Side-chain recognition between a minibinder and an HPt domain

A surface that mixes carboxylates with hydrocarbon poses a double problem: a partner must cover the nonpolar groups without stripping water from charges it cannot compensate. The site studied here, on a histidine-containing phosphotransfer (HPt) domain protein from Tindallia californiensis, was of this kind. Its helices and loops presented glutamates and aspartates alongside leucines, aromatic rings and glycines.

Target sequence: MVMIDIERFMNEAEIDQETARELYGLFLDDLVQQKDSLEKQIRMKDVSEICRTVHSIKGIAGTYYACQLEKKAAFVERVILSRELFPADQCDALLEEIIKTIHDTKMIMER

Starting sequence of the 87-residue minibinder: MSERLSEEEYEEYRERLAEAGLRVMARKIARGESEGPEEIARWGEALYRRFGMTLEELLEVLRRLAEENPDDEEIQEGFRIIEEARR

Predicted complex (target, then binder):
């Protein structure tokens, strides 16, 4: 299973590998910031801010073809929109996927 | 790293990155795989944080992209959808 489809990203963006690697640097920086924000929001159980952050993660993951992260974020967003309560288990699963995606992004940048 | 670039090189670099991202997003929007203007705005926020590129600058790059690619149906349709949403 391809965690990040960098070949599709490069083809759609019409760029070479060097440029793609730099854009994935933007993705990595954003993911680290979003992870830190999400962790704080989860500790505070701030469902409104969690929803906003999860929605943002869904969008940027889709743009960079981080498909598993996009799917997980979309699921958490859907759970939040259908519930009134804090979805602790789903948020934990999303944080794990973010960590995996950060790792995969670093591997891409190091190739 | 940004401080090692001339002002002109820095501007070219961030516009190149914006154009690459906008090509992907416009094509996804045209295919119905994206939420359109909201996704562009969020990506613009990342560019603003990293390079100081405003949403208006990002949209100007998009407009230029559409003008420079008149035969690219996905870019044209993505641009059209984004422009209609801004109305």

All structures and outcomes described here were computed, and none was measured.

The binder approached mainly with two helices. Helix 1 set Val24 against target Phe9, Glu12, Ala13, Thr63 and Tyr65, while its arginines paired with target Glu12 and Glu14. Helix 2 reached from target His55 and Ser56 to Leu26, Asp29 and Asp30. Each mutant was made from, and compared with, the parent sequence, meaning the best design up to that point.

1. Swapping lysine 28 to arginine in binder helix 1 gave a mutant far superior by the score, which became the parent sequence. Lysine had donated a hydrogen bond to the backbone of target Gly62. Arginine kept that bond, lay against target Gly62 and Tyr65, and formed a salt bridge with Glu70. Its longer reach and broad guanidinium group probably allowed it to serve several partners at once.

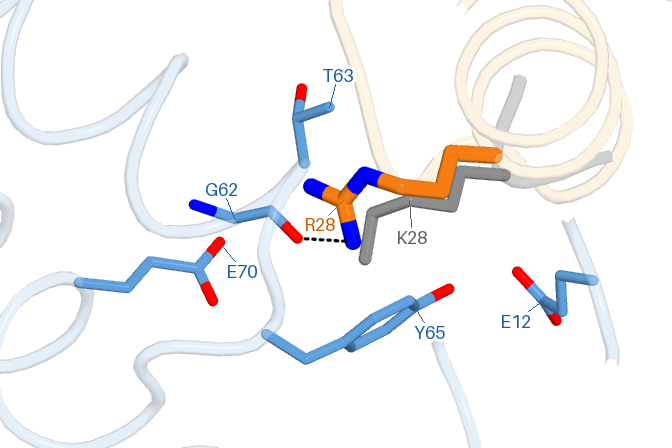
Lysine 28 to arginine, with the old side chain gray, the new one orange, and target residues including Gly62, Tyr65 and Glu70 blue. Dashes in these pictures mark polar contacts in a single prediction; only those that persist from model to model count as bonds in the text.

2. Arginine 27 to proline, also in helix 1, was inferior by the score and was dropped. The arginine had rested on target Glu12, hydrogen-bonded to its backbone and paired with Glu14. Proline made no lasting contact and, lacking an amide hydrogen, may also have disturbed the helix. New contacts elsewhere did not make up the difference.

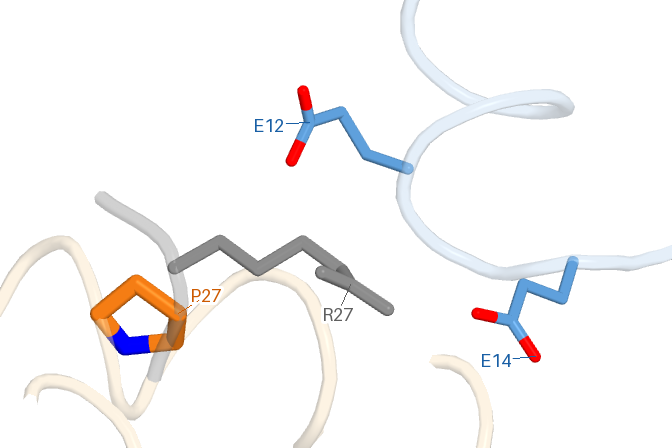
Arginine 27 to proline, beside target Glu12 and Glu14.

3. A mutant combining arginine 31 to asparagine in helix 1 with leucine 47 to phenylalanine in helix 2 was far inferior by the score. Despite lying near the like charge of target Arg8, the arginine had made a salt bridge to target Glu12 and a hydrogen bond to Tyr65; asparagine made neither. Phenylalanine covered target Leu23 and Leu26, where leucine had only grazed Leu26. The lost polar bonds were a plausible cause, but the two swaps were not separated.

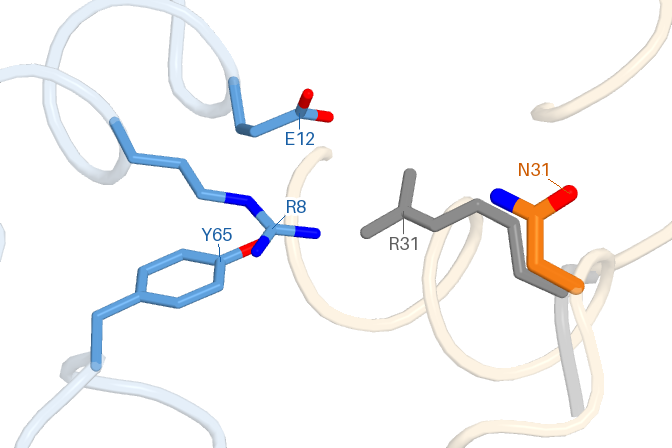
Arginine 31 to asparagine, with target Arg8, Glu12 and Tyr65.

4. Tyrosine 13 to arginine, in helix 1, proved superior by the score and joined Arg28 in the parent sequence. Both side chains leaned on target Glu22, but arginine replaced a neutral hydrogen bond with a salt bridge. A full positive charge was presumably the better complement to this carboxylate.

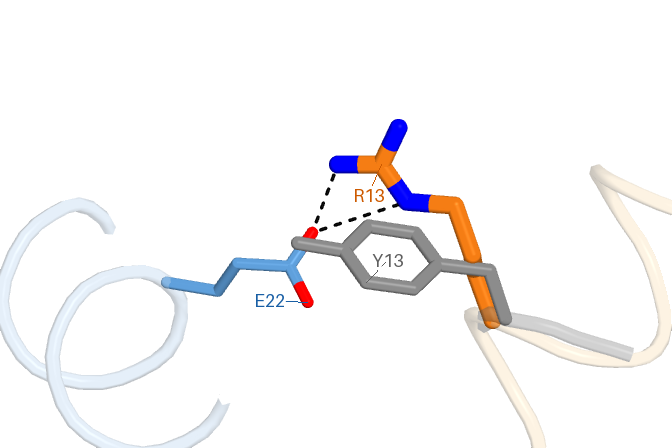
Tyrosine 13 to arginine, next to target Glu22.

5. Changing glutamate 33 to alanine, in the loop after helix 1, left the binder inferior by the score. The glutamate had only brushed target Arg8, and alanine had no regular partner. So faint a contact explained little, although attraction between opposite charges can act without close packing.

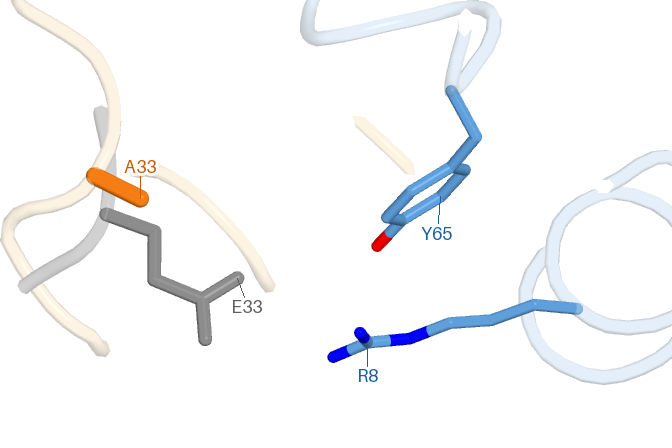
Glutamate 33 to alanine, with target Arg8 and Tyr65.

6. The swap of arginine 42 to serine in helix 2 was far inferior by the score. Arginine had lain against target Ser56, whereas the short serine held no contact. Binder Ala20 also parted from target Ile15, though binder Glu35 gained a salt bridge to target Lys58. The result suggested that position 42 needed enough length to reach across the interface.

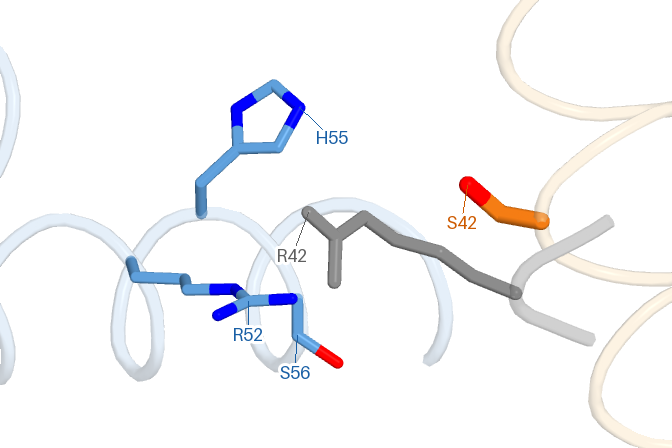
Arginine 42 to serine, near target Arg52, His55 and Ser56.

7. Arginine 42 to threonine and tryptophan 43 to valine, neighbours in helix 2, together gave a mutant far inferior by the score. Threonine still met target Ser56 and added Gly59. Tryptophan, however, had covered target Ile60 and Tyr64 and hydrogen-bonded to the latter, while valine scarcely reached Thr63. Loss of the large indole ring was one likely cost; placing two beta-branched residues side by side in a helix may have been another.

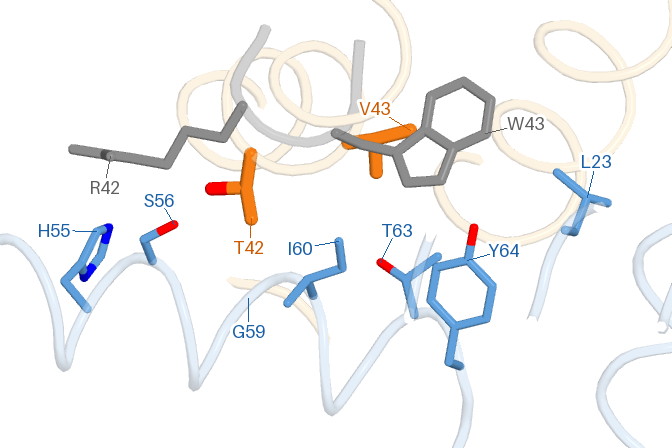
Arginine 42 to threonine and tryptophan 43 to valine, with target Ser56, Gly59, Ile60, Thr63 and Tyr64.

8. With leucine 17 changed to phenylalanine and arginine 27 to asparagine, both in helix 1, the binder was far inferior by the score. Phenylalanine preserved leucine's contacts with target Glu22 and Leu23 and added Thr19. Asparagine still touched target Glu12 but lost both the bond to its backbone and the salt bridge to Glu14. Binder Trp43 also lost its hydrogen bond to target Tyr64. Either the missing charge or the bulkier ring could have been responsible.

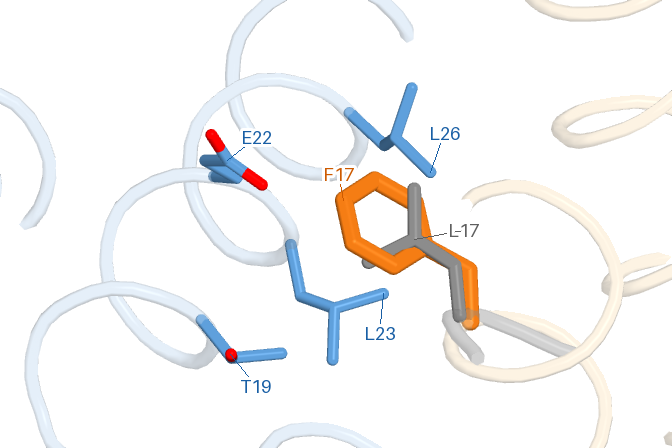
Leucine 17 to phenylalanine, among target Thr19, Glu22, Leu23 and Leu26.

9. Pairing arginine 23 to serine with arginine 31 to tyrosine was far inferior by the score. In the parent sequence, Arg23 had lain over target Ala13 and Glu14 and paired with that glutamate, while binder Arg31 engaged target Glu12 and Tyr65. The mutant could not be placed reliably on the target, so its contacts were unknown. Removing two positive charges from helix 1 plausibly spoiled its match to the acidic patch.

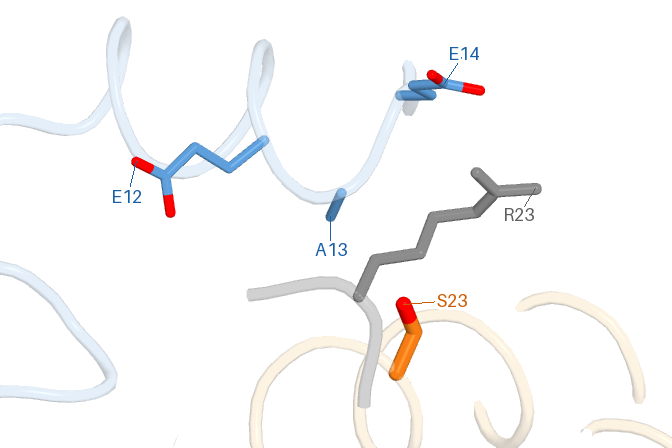
Arginine 23 to serine, beside target Glu12, Ala13 and Glu14.

10. By the score, arginine 28 to isoleucine was far inferior. The contacts with target Gly62 and Glu70 gave way to packing against Thr63, and the binder moved on the target. Binder Arg27 and Arg31 lost their hydrogen bonds to target Glu12 and Tyr65, respectively, although new contacts formed elsewhere. The arginine therefore seemed to help set the position of helix 1.

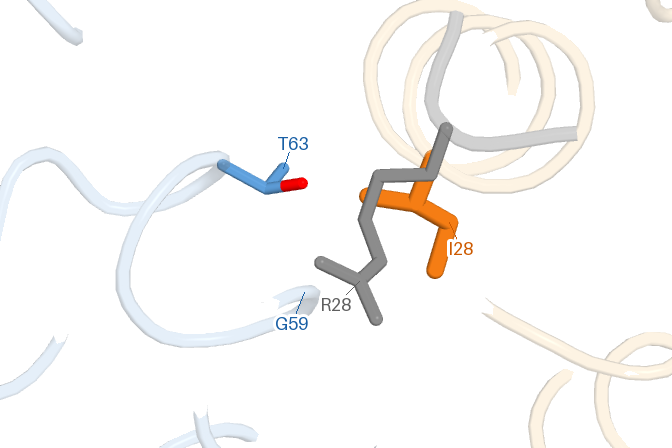
Arginine 28 to isoleucine near target Gly59 and Thr63, with the old binder superimposed on the new pose.

11. Swapping arginine 28 to tyrosine produced a mutant far inferior by the score. No dependable model of its complex emerged. Tyrosine offered a flat surface and a hydrogen-bond donor, which in principle could serve target Gly62, but it had no positive charge for Glu70.

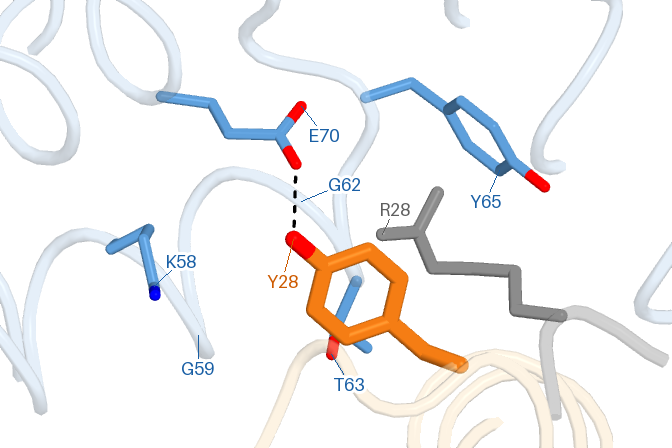
Arginine 28 to tyrosine, with target residues including Gly62, Tyr65 and Glu70.

12. Arginine 31 to serine, made alone, was far inferior by the score. The binder's placement became uncertain, but serine was presumably too short to replace the links to target Glu12 and Tyr65. Any relief from repulsion by target Arg8 appeared to count for less than those links.

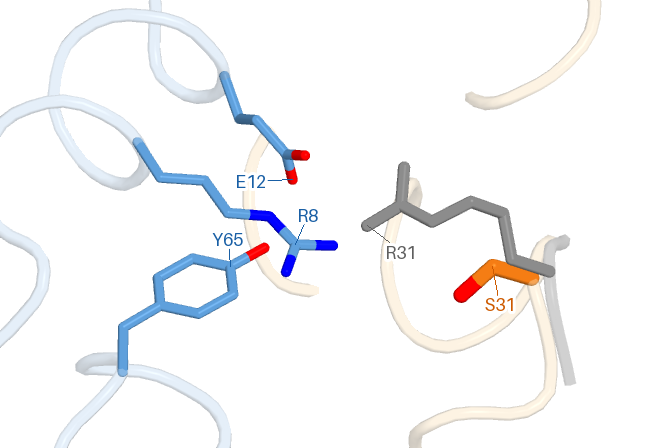
Arginine 31 to serine, near target Arg8, Glu12 and Tyr65.

13. The mutant carrying valine 24 to threonine in helix 1 was far inferior by the score. Valine had nestled among target Phe9, Glu12, Ala13 and Thr63, whereas threonine met only Thr63 and Tyr65. Several other contacts lapsed, including the hydrogen bond from binder Arg28 to target Gly62. Since the two side chains are nearly the same shape, the likely penalty was putting a hydroxyl where a methyl had been sheltered from water.

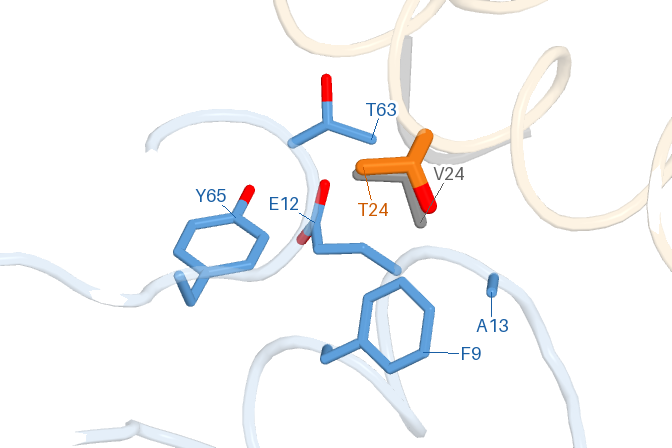
Valine 24 to threonine, among target Phe9, Glu12, Ala13, Thr63 and Tyr65.

14. Changing arginine 31 to phenylalanine made the binder far inferior by the score. The modelled complex was too uncertain for contacts to be read. A phenyl ring could supply neither the salt bridge to target Glu12 nor arginine's hydrogen bond to Tyr65. Taken with the serine mutant, this suggested that the position called for charge and hydrogen bonding, which bulk could not replace.

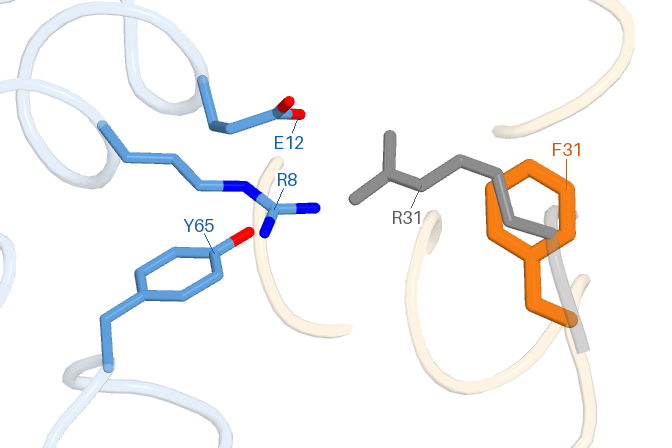
Arginine 31 to phenylalanine, beside target Arg8, Glu12 and Tyr65.

15. Arginine 49 to tyrosine, in helix 2, was about level by the score, and the parent sequence was retained. The arginine had only skimmed target Asp30 and Gln33, and tyrosine found no consistent partner. A charge so loosely engaged apparently contributed little.

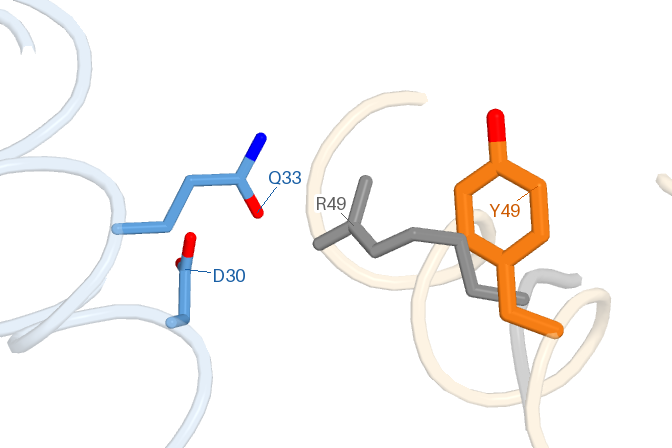
Arginine 49 to tyrosine, with target Asp30 and Gln33.

16. The swap of arginine 28 to alanine came out far inferior by the score. Alanine lost the contacts with target Gly62 and Glu70 and made no others, and binder Trp43 ceased to rest against target Tyr64. Because a methyl group was unlikely to crowd the site, the result pointed to the value of arginine's own interactions.

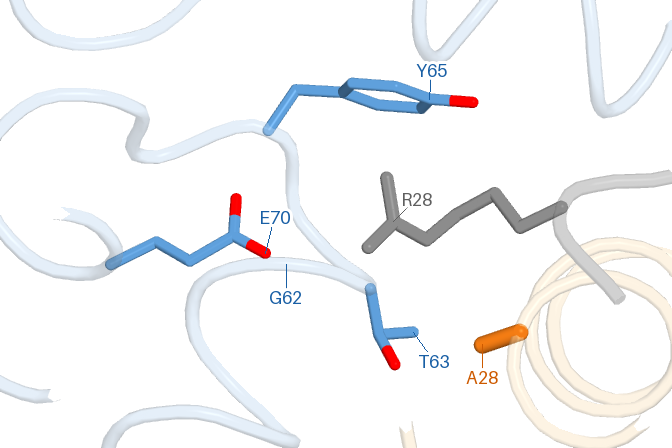
Arginine 28 to alanine, near target Gly62, Thr63, Tyr65 and Glu70.

17. Arginine 27 to tyrosine in helix 1, combined with arginine 42 to lysine in helix 2, was far inferior by the score. The first arginine had engaged target Glu12 and Glu14, and the second Ser56; the mutant yielded no trustworthy arrangement for comparison. Loss of charge at position 27 fitted the earlier results there, but a cost from the lysine could not be excluded.

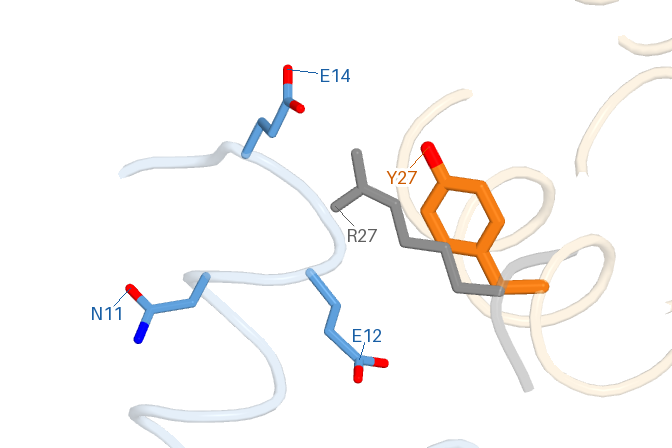
Arginine 27 to tyrosine, with target Asn11, Glu12 and Glu14.

18. Arginine 42 to histidine, combined with alanine 46 to isoleucine one turn along helix 2, was superior by the score, and both entered the parent sequence. Where arginine had met target Ser56, histidine hydrogen-bonded to target Asp30 and Gln34 and lay against Asp30 and Ile60. Alanine had hardly reached target Leu26, but isoleucine covered Leu26, Asp30 and Ile60. Binder Trp43 settled onto target Leu23 and Leu26 while giving up its hydrogen bond to Tyr64. Binder Arg28 lost its hydrogen bond to target Gly62, and binder Ala20 left target Ile15. Fuller nonpolar packing and the new polar bonds apparently outweighed these losses, though neither swap could be credited alone.

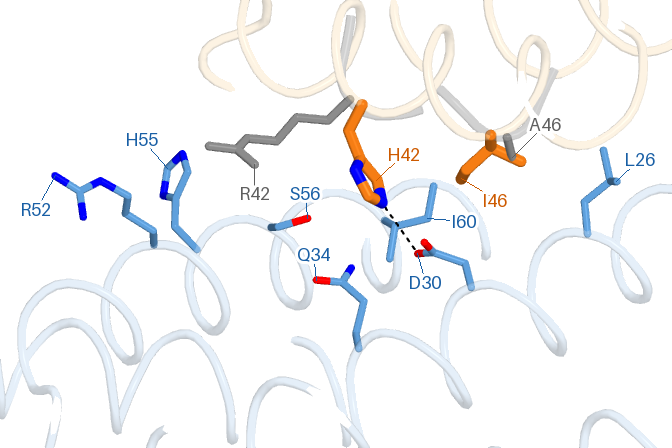
Arginine 42 to histidine and alanine 46 to isoleucine, with target Leu26, Asp30, Gln34, Ser56 and Ile60.

19. Leucine 17 to isoleucine, in helix 1, left the score essentially unchanged and was not adopted. Both isomers rested against target Glu22 and Leu23, and binder Ala20 gained a contact with that leucine. This patch seemed indifferent to where the side chain branched.

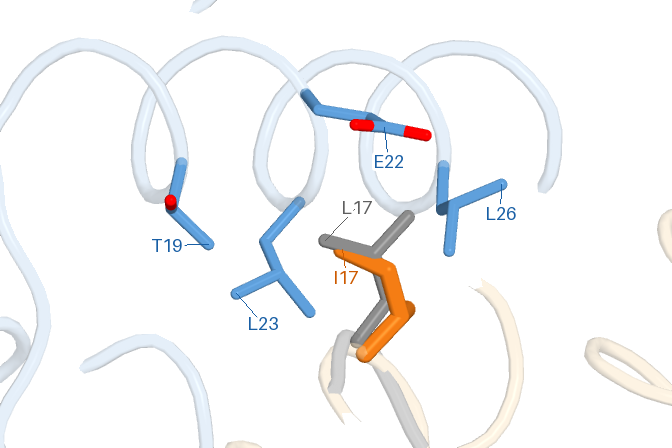
Leucine 17 to isoleucine, among target Thr19, Glu22, Leu23 and Leu26.

The best design overall was mutant 18, which carried tyrosine 13 to arginine, lysine 28 to arginine, arginine 42 to histidine and alanine 46 to isoleucine. It was far superior to the starting design by the score, and its interface was predicted with confidence.

Final sequence: MSERLSEEEYEERRERLAEAGLRVMARRIARGESEGPEEIAHWGEILYRRFGMTLEELLEVLRRLAEENPDDEEIQEGFRIIEEARR

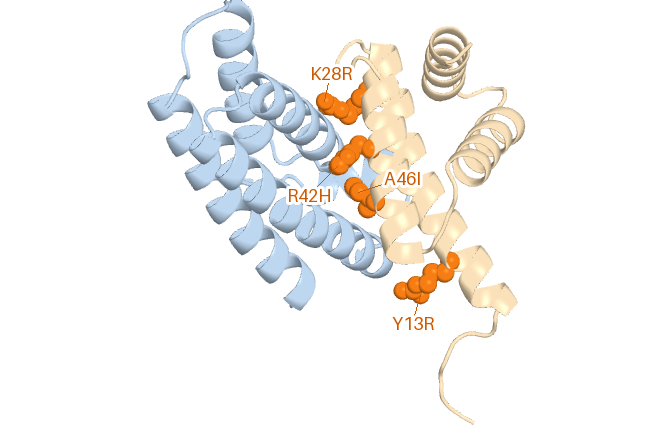
The whole final complex, with the target pale blue, the binder pale orange and the side chains that differ from the start shown as orange spheres.

On binder helix 1, the predictions favored a nonpolar centre flanked by long, positively charged side chains. Binder Val24 supplied that centre against target Phe9, Ala13 and Thr63, while either leucine or isoleucine served at position 17. Arginine was preferred at position 28 for target Glu70, at 31 for target Glu12 and Tyr65, and at 13 for target Glu22. Binder Arg27 and Arg23 both paired with target Glu14, although the first was changed alone only to proline and the second was never changed alone.

On helix 2, the predictions favored histidine at 42, facing target Asp30 and Gln34, together with isoleucine at 46, covering target Leu26 and Ile60. Binder Trp43 extended this nonpolar cover to target Leu23, whereas position 49 tolerated the loss of its charge.

The changes to avoid, by the same predictions, were uncharged replacements for the arginines at binder positions 27, 28 and 31, a hydroxyl at 24, small side chains at 42 and probably 43, and, less severely, removal of the carboxylate at 33.